The starting design is a nanobody modelled against a putative sigma-54 modulation protein from Chryseolinea.

Target: MKVTIQTPGFTGRPDLLKFTEEHIQKLHHLSDRLMEGQVVLSLEKSDENKNKVCEARIVVPGYDLFASKTAASFEEAVVNTCEALRKQIAAWKETTGASFPR

Starting nanobody: QVQLQESGGGLVQAGGSLRLSCAVSGSIGKIPYMDWYRQAPGKQRELVASLHGRGFRNYADSVKGRFTITRDNAKNTVYLQMNSLKPEDTAVYYCHALVSLNPGGTKYTSYWGQGTQVTVSS

Backbone model:
Amino acid sequence: MKVTIQTPGFTGRPDLLKFTEEHIQKLHHLSDRLMEGQVVLSLEKSDENKNKVCEARIVVPGYDLFASKTAASFEEAVVNTCEALRKQIAAWKETTGASFPR
Amino acid sequence: QVQLQESGGGLVQAGGSLRLSCAVSGSIGKIPYMDWYRQAPGKQRELVASLHGRGFRNYADSVKGRFTITRDNAKNTVYLQMNSLKPEDTAVYYCHALVSLNPGGTKYTSYWGQGTQVTVSS
Repeated sequence: MKVTIQTPGFTGRPDLLKFTEEHIQKLHHLSDRLMEGQVVLSLEKSDENKNKVCEARIVVPGYDLFASKTAASFEEAVVNTCEALRKQIAAWKETTGASFPR
Repeated sequence: QVQLQESGGGLVQAGGSLRLSCAVSGSIGKIPYMDWYRQAPGKQRELVASLHGRGFRNYADSVKGRFTITRDNAKNTVYLQMNSLKPEDTAVYYCHALVSLNPGGTKYTSYWGQGTQVTVSS
């Protein structure tokens, strides 16, 4: 699965980027129809202690799965985001999932 | 409530150009992604270009260097400039938005436009 990671406003440590990609790639084991993961790691300015945000988008046939979580560390935010995406992947697999006009 | 209205599709000869527009109305939340998808007859819908709310752009390999996604921030309008068009670009093109469902921005849903036909003849 193709995975891209953006870190606007800071320099992502190599170990954080590897951790992030590894966790996103684990989702691919749930279905080989997951096409692409797009991740943004960012900082919120409103809460000094819980200001690490992970946004992750998983492209599947028909539409997207998306989750965003904020935590005290990026690693925690990534894990929580992946947990949310696992639930969405399970639900998507049980339906056609696609909703198109016409 | 969000509505997406596409325009700019049509018939064009190979090597030609088209510019698609997608106007977003009724948005009351954060929109982390605005995208263009396409679906050719008998194929699965594919992501062609994506634009993150922070300005990051991604393209399908088949369109890199030929297509450009841009946004007018004041109008919440997204464009797809399509250059050097090929017959294999023939498809219905769909505008897509991920939109926030709650004030905390932790739940999102997809909205889709009606689609606009692009036909590239040789």

The nanobody sits mainly on the target's strands. CDR1 meets target E55, R57 and F66, CDR2 covers target Q6, P8 and V40, and CDR3 also reaches target F66. Numbering is sequential along each chain, not an antibody scheme. All complexes and binding outcomes here are computed, not measured. Each step makes swaps in the incumbent, the best design so far.

## Step 1: CDR2

Problem: Binder R54 rests on target P8 and hydrogen-bonds to target S42. Which is predicted to bind more tightly, R54->S or the incumbent?

Solution: Neither; they look equivalent, and the incumbent stays. Serine keeps the P8 contact without the hydrogen bond, which therefore seems dispensable.

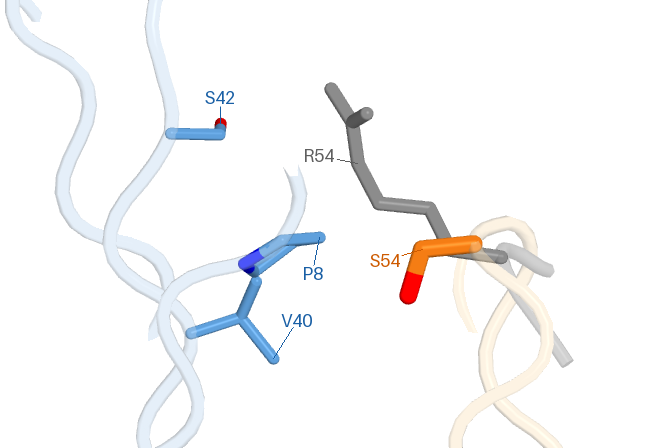
R54->S near target P8, V40 and S42, with the old side chain gray, the new orange and the target blue. Only one of the repeated predictions is pictured each time, with dashes for its possible hydrogen bonds; a bond that most other predictions lack is treated as absent in the text.

## Step 2: CDR1 and CDR2

Problem: Binder D35 forms a salt bridge with target R57 near target D64, and binder R54 touches target P8 and S42. What is the expected effect of D35->E/R54->P?

Solution: It is expected to diminish binding greatly, and no reliable pose emerges. The longer acid may fit poorly, or proline may distort CDR2.

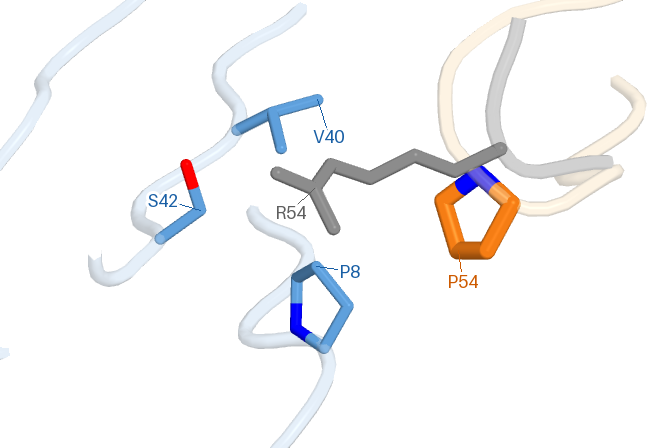
R54->P laid onto the incumbent's pose, near target P8, V40 and S42.

## Step 3: CDR2 and CDR3

Problem: Binder S50 grazes target Q38 and R57, and binder Y108 lies against target F66. What is the predicted effect of S50->T/Y108->A?

Solution: Neutral, so neither is kept. Both sites retain their partners, but the pose shifts. Binder L98 gains contacts with target R57 and D64, perhaps offsetting binder K30's lost salt bridge.

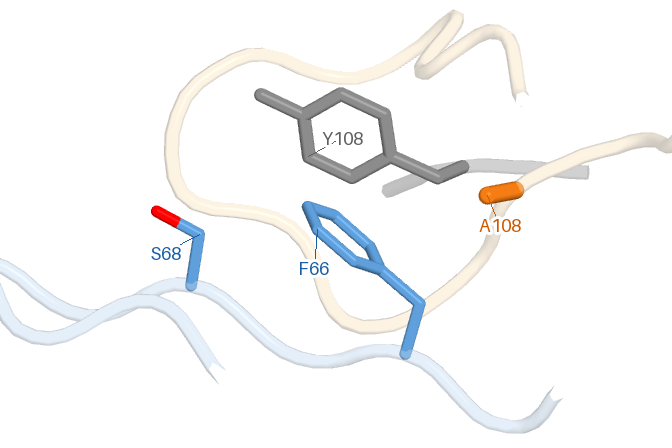
Y108->A near target F66 and S68.

## Step 4: CDR1 and CDR3

Problem: Binder Y33 covers target Q38, R57 and F66, and binder Y108 also meets F66. Does Y33->N/Y108->L or the incumbent bind more tightly in the model?

Solution: The incumbent, by far; the variant finds no dependable pose. Removing both rings may strip too much packing from target F66, though their shares cannot be separated.

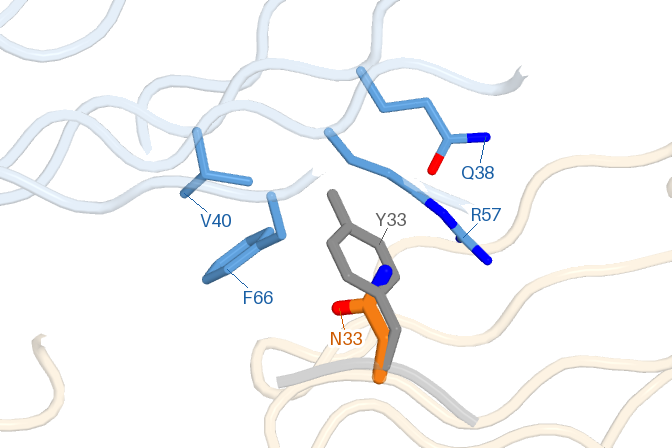
Y33->N laid onto the incumbent's pose, near target Q38, V40, R57 and F66.

## Step 5: CDR1

Problem: Binder P32 touches target F66. What should we expect from P32->R?

Solution: It is expected to enhance binding and is carried forward. Arginine keeps the F66 contact and takes over the salt bridge to target E55 from binder K30, so one long side chain plausibly serves both partners. Binder Y108 also gains target L65 and a hydrogen bond to target Q88.

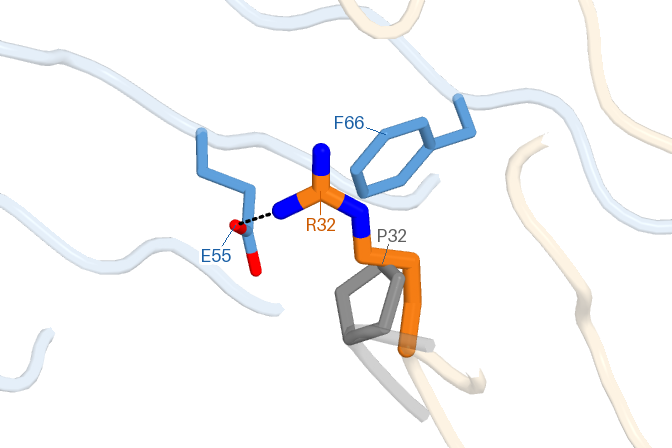
P32->R near target E55 and F66.

## Step 6: CDR3

Problem: Binder S100 and S110 have no stable partners on the target. What is the predicted effect of S100->L/S110->N?

Solution: Positive, and both join the incumbent. L100 adds nonpolar packing on target F66, while N110 meets target Y63 and hydrogen-bonds to the backbone of target D64. Either longer side chain could explain the gain.

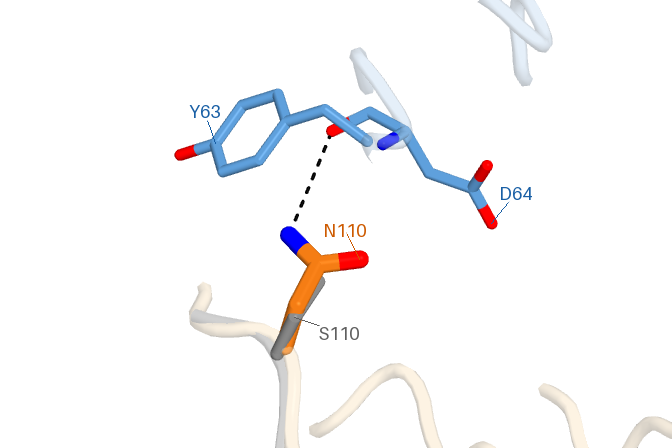
S110->N near target Y63 and D64.

## Step 7: CDR2 and CDR3

Problem: Binder Y59 makes a backbone hydrogen bond with target K2. Binder Y108 touches target L65, F66 and Q88, hydrogen-bonding to Q88 and the F66 backbone. Which is predicted to bind better, Y59->R/Y108->M or the incumbent?

Solution: The incumbent. R59 retains the backbone bond, but M108 only packs against target L65 and F66, and binder N110 loses its hydrogen bond. The missing polar links are a likely cost.

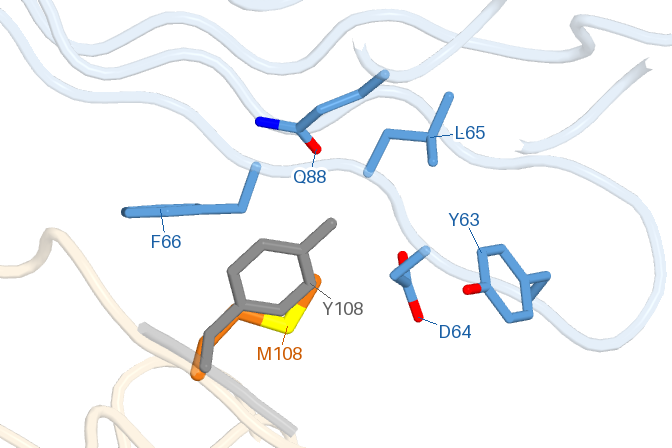
Y108->M near target Y63, D64, L65, F66 and Q88.

## Step 8: CDR2

Problem: Binder F56 lies over target Q6, P8 and V40. Briefly, what is the expected effect of F56->R?

Solution: It is expected to diminish binding. Arginine makes a backbone hydrogen bond with Q6 but abandons the packing, probably because a charged group suits this largely nonpolar patch poorly.

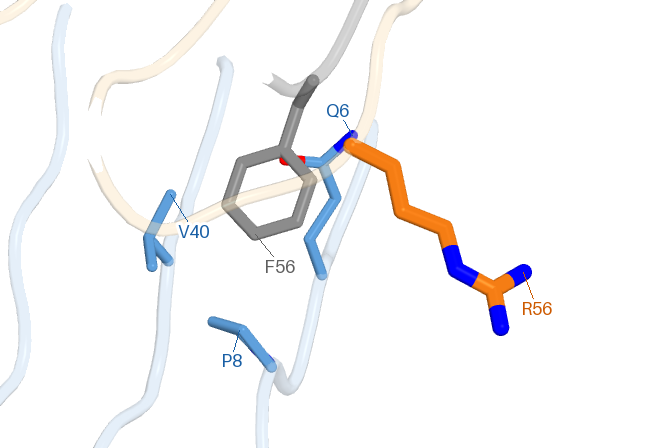
F56->R near target Q6, P8 and V40.

## Step 9: CDR1

Problem: Binder D35 pairs with target R57 but sits near the like charge of target D64. What is the predicted effect of D35->N?

Solution: Neutral, and D35 stays. Asparagine hydrogen-bonds to R57. Losing the salt bridge and relieving the repulsion may roughly cancel.

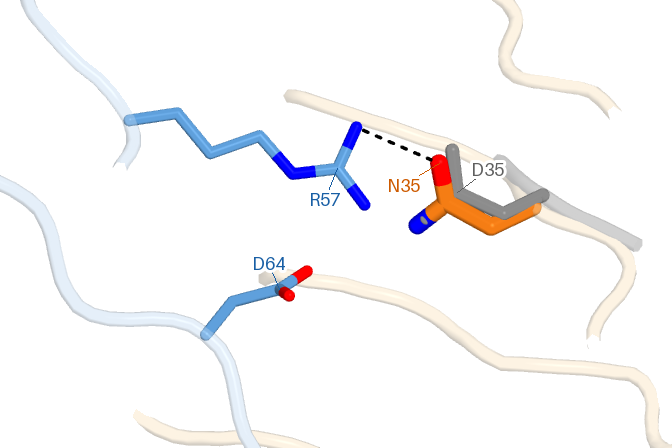
D35->N near target R57 and D64.

## Step 10: CDR1

Problem: Binder Y33 rests against target R57 and F66. Which does the model favor, Y33->R or the incumbent?

Solution: The incumbent, by a wide margin; the variant has no credible pose. This lone swap suggests the ring matters, and it may also put a positive charge too near target R57.

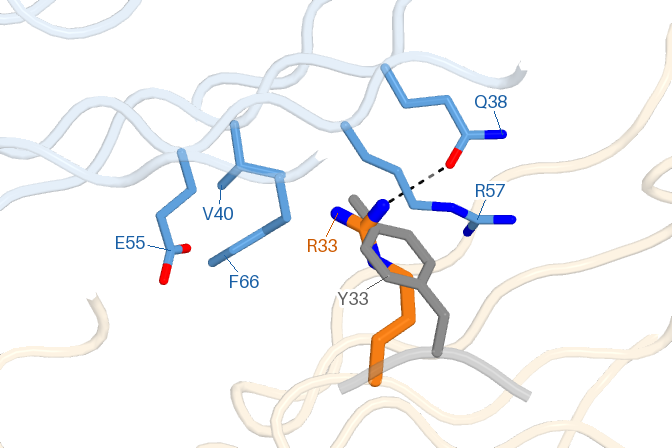
Y33->R near target Q38, V40, E55, R57 and F66.

## Step 11: CDR2 and CDR3

Problem: Binder Y59 has its backbone bond with target K2, and binder L98 touches target D64 and F66. What is expected of Y59->W/L98->K?

Solution: It is expected to have essentially no effect and is not adopted. K98 forms a salt bridge with D64 and still meets F66. However, W59 only brushes K2 and binder Y37 loses its hold on target V59 and D64, so gains and losses may balance.

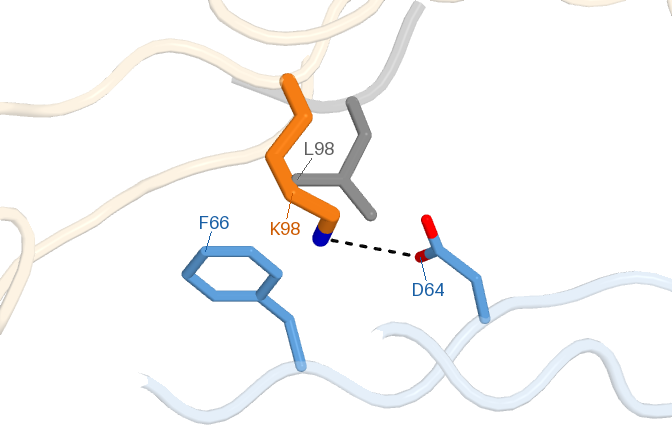
L98->K near target D64 and F66.

## Step 12: CDR2

Problem: Binder F56 still covers target Q6, P8 and V40. What is the predicted effect of F56->L?

Solution: Positive, making a new incumbent. Leucine keeps all three partners, while binder N58 gains target Q6 and Q38 and binder Y33 hydrogen-bonds to target E55. A smaller hydrophobic group may let its neighbors settle closer.

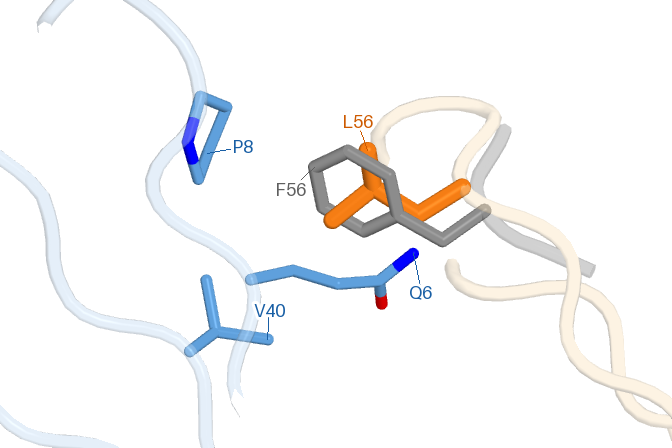
F56->L near target Q6, P8 and V40.

## Step 13: CDR2

Problem: Binder L56 now occupies that same patch. Which is predicted to bind more tightly, L56->Q or the incumbent?

Solution: The incumbent, by far. Glutamine keeps target Q6 and P8 but loses target V40, and binder Y33's hydrogen bond disappears. The two side chains are similar in size, so polarity is the likely problem.

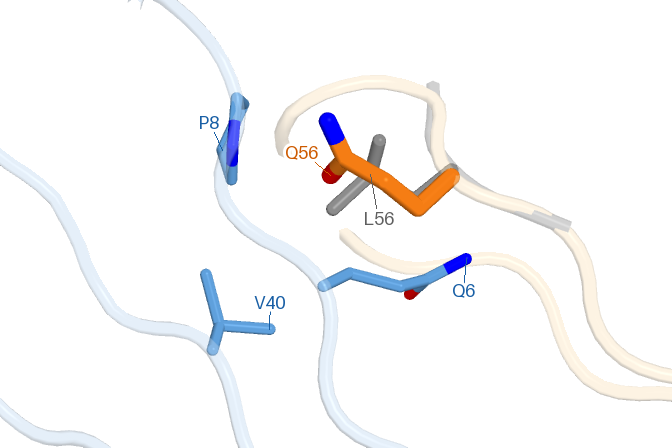
L56->Q near target Q6, P8 and V40.

## Step 14: CDR1 and CDR2

Problem: Binder R32 forms a salt bridge with target E55 and touches target F66; binder S50 hydrogen-bonds to target Q38. What is the expected effect of R32->K/S50->D?

Solution: It is expected to diminish binding. Both replacements keep those contacts, so the local picture does not explain it. Binder Y33, N58 and Y59 lose interactions, hinting at a less snug fit.

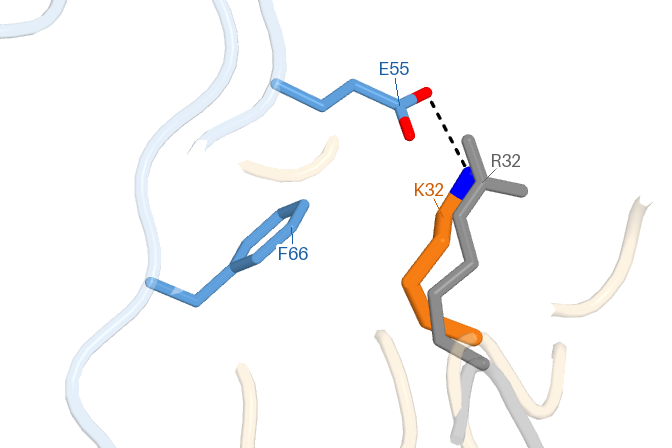
R32->K near target E55 and F66.

## Step 15: CDR2 and CDR3

Problem: Binder N58 hydrogen-bonds to target Q6 and touches target Q38. Binder Y108 spans target Y63, L65, F66 and Q88. What is the predicted effect of N58->S/Y108->W?

Solution: Negative. Serine loses Q6 and hardly reaches Q38. Tryptophan keeps much of the packing but trades tyrosine's hydrogen bonds for one to the target D64 backbone. Either change could be responsible.

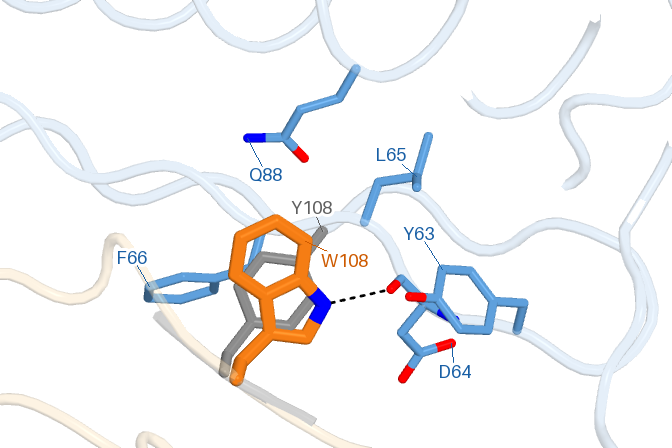
Y108->W near target Y63, D64, L65, F66 and Q88.

## Step 16: CDR2 and CDR3

Problem: Binder S50 hydrogen-bonds to target Q38, and binder T109 has no lasting target contact. Which is predicted to bind better, S50->G/T109->D or the incumbent?

Solution: The variant, which becomes the incumbent. G50 gives up the hydrogen bond and only skims target R57, while D109 grazes target Y63. These contacts do not explain the gain, and neither swap can be credited alone.

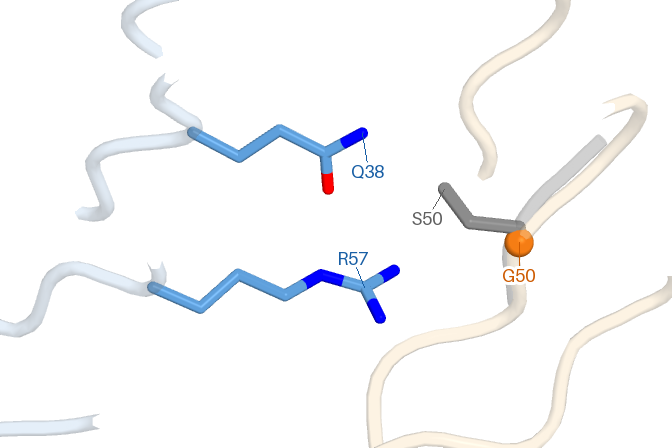
S50->G near target Q38 and R57.

## Step 17: CDR1 and CDR2

Problem: Binder Y33 hydrogen-bonds to target E55 and lies against target R57 and F66; binder R54 touches target P8. What should we expect from Y33->E/R54->Y?

Solution: It is expected to diminish binding sharply, leaving no trustworthy pose. Losing the ring and placing an acid near target E55 is a plausible cause, although Y54 may contribute.

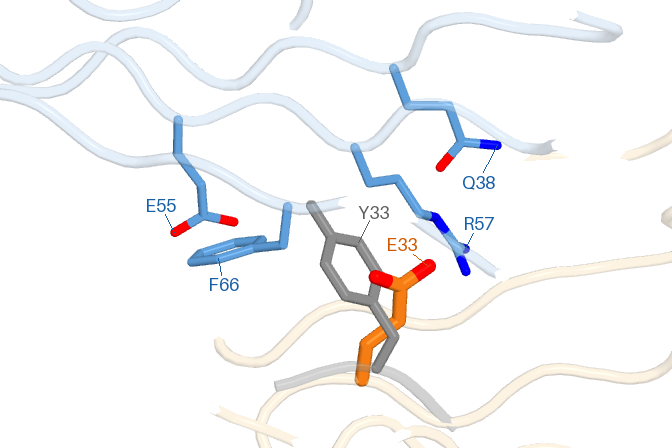
Y33->E laid onto the incumbent's pose, near target Q38, E55, R57 and F66.

## Step 18: CDR3

Problem: Binder Y108 packs against target Y63, L65, F66 and Q88, hydrogen-bonding to Q88 and the F66 backbone. What is the predicted effect of Y108->S?

Solution: Strongly negative. Serine scarcely reaches Y63 and F66, and binder contacts with target E55 also fall away. Alanine was probably tolerated in step 3 because tyrosine then touched only F66 and the pose adjusted.

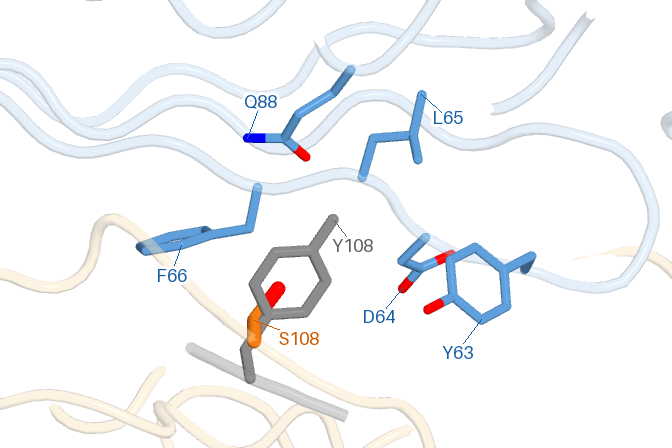
Y108->S near target Y63, D64, L65, F66 and Q88.

## Step 19: CDR3

Problem: Binder N110 touches target Y63 and D64 and hydrogen-bonds to the D64 backbone. Which is predicted to bind more tightly, N110->G or the incumbent?

Solution: The incumbent, by a large margin. Glycine makes no stable contact, and binder H96 and Y108 lose target D64 and Y63 respectively. Asparagine seems to anchor CDR3, and glycine may also loosen the loop.

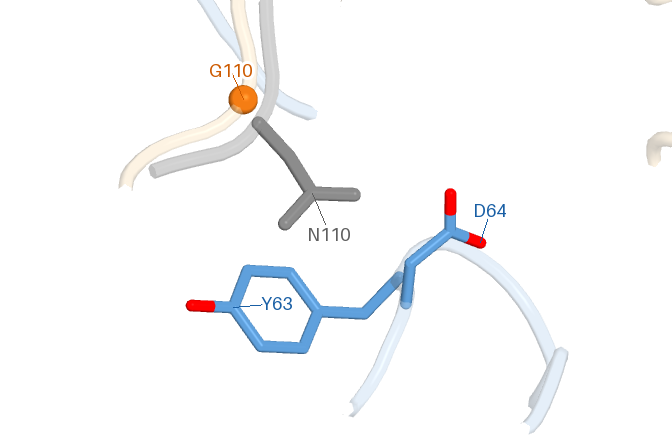
N110->G near target Y63 and D64.

## What this target wants

The best design comes from step 16. It carries P32->R/S50->G/F56->L/S100->L/T109->D/S110->N and is predicted to bind far better than the start, in a confidently modelled complex.

Final nanobody: QVQLQESGGGLVQAGGSLRLSCAVSGSIGKIRYMDWYRQAPGKQRELVAGLHGRGLRNYADSVKGRFTITRDNAKNTVYLQMNSLKPEDTAVYYCHALVLLNPGGTKYDNYWGQGTQVTVSS

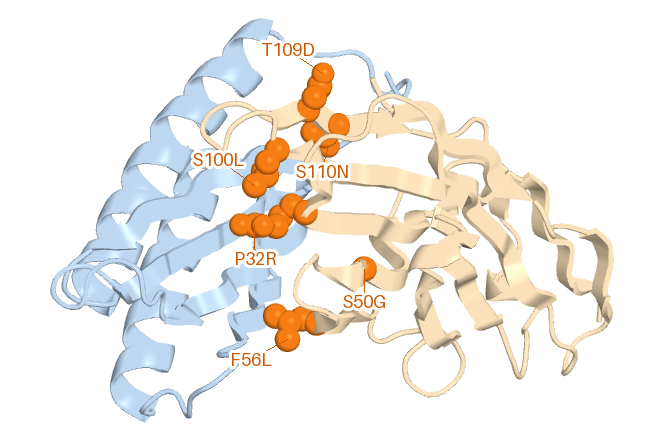
The final complex, with the target pale blue, the binder pale orange and side chains that differ from the start as orange spheres.

The predictions favor surrounding target F66 with binder R32, Y33, L98, L100 and Y108, with arginine at 32 also pairing with target E55. They favor a compact hydrophobic residue at binder 56 over target P8 and V40. Along target Y63 to F66, they favor side chains that both pack and hydrogen-bond to the backbone: tyrosine at binder 108, which also reaches target Q88, and asparagine at 110. Glycine at binder 50 and aspartate at 109 are supported only as a pair, while serine at 54 and asparagine at 35 appear tolerated.

The predictions argue against replacing binder Y33, putting polar or charged groups at 56, and shrinking 108 or 110 once they are engaged. A new salt bridge or hydrogen bond need not improve predicted binding when other contacts are lost along with it.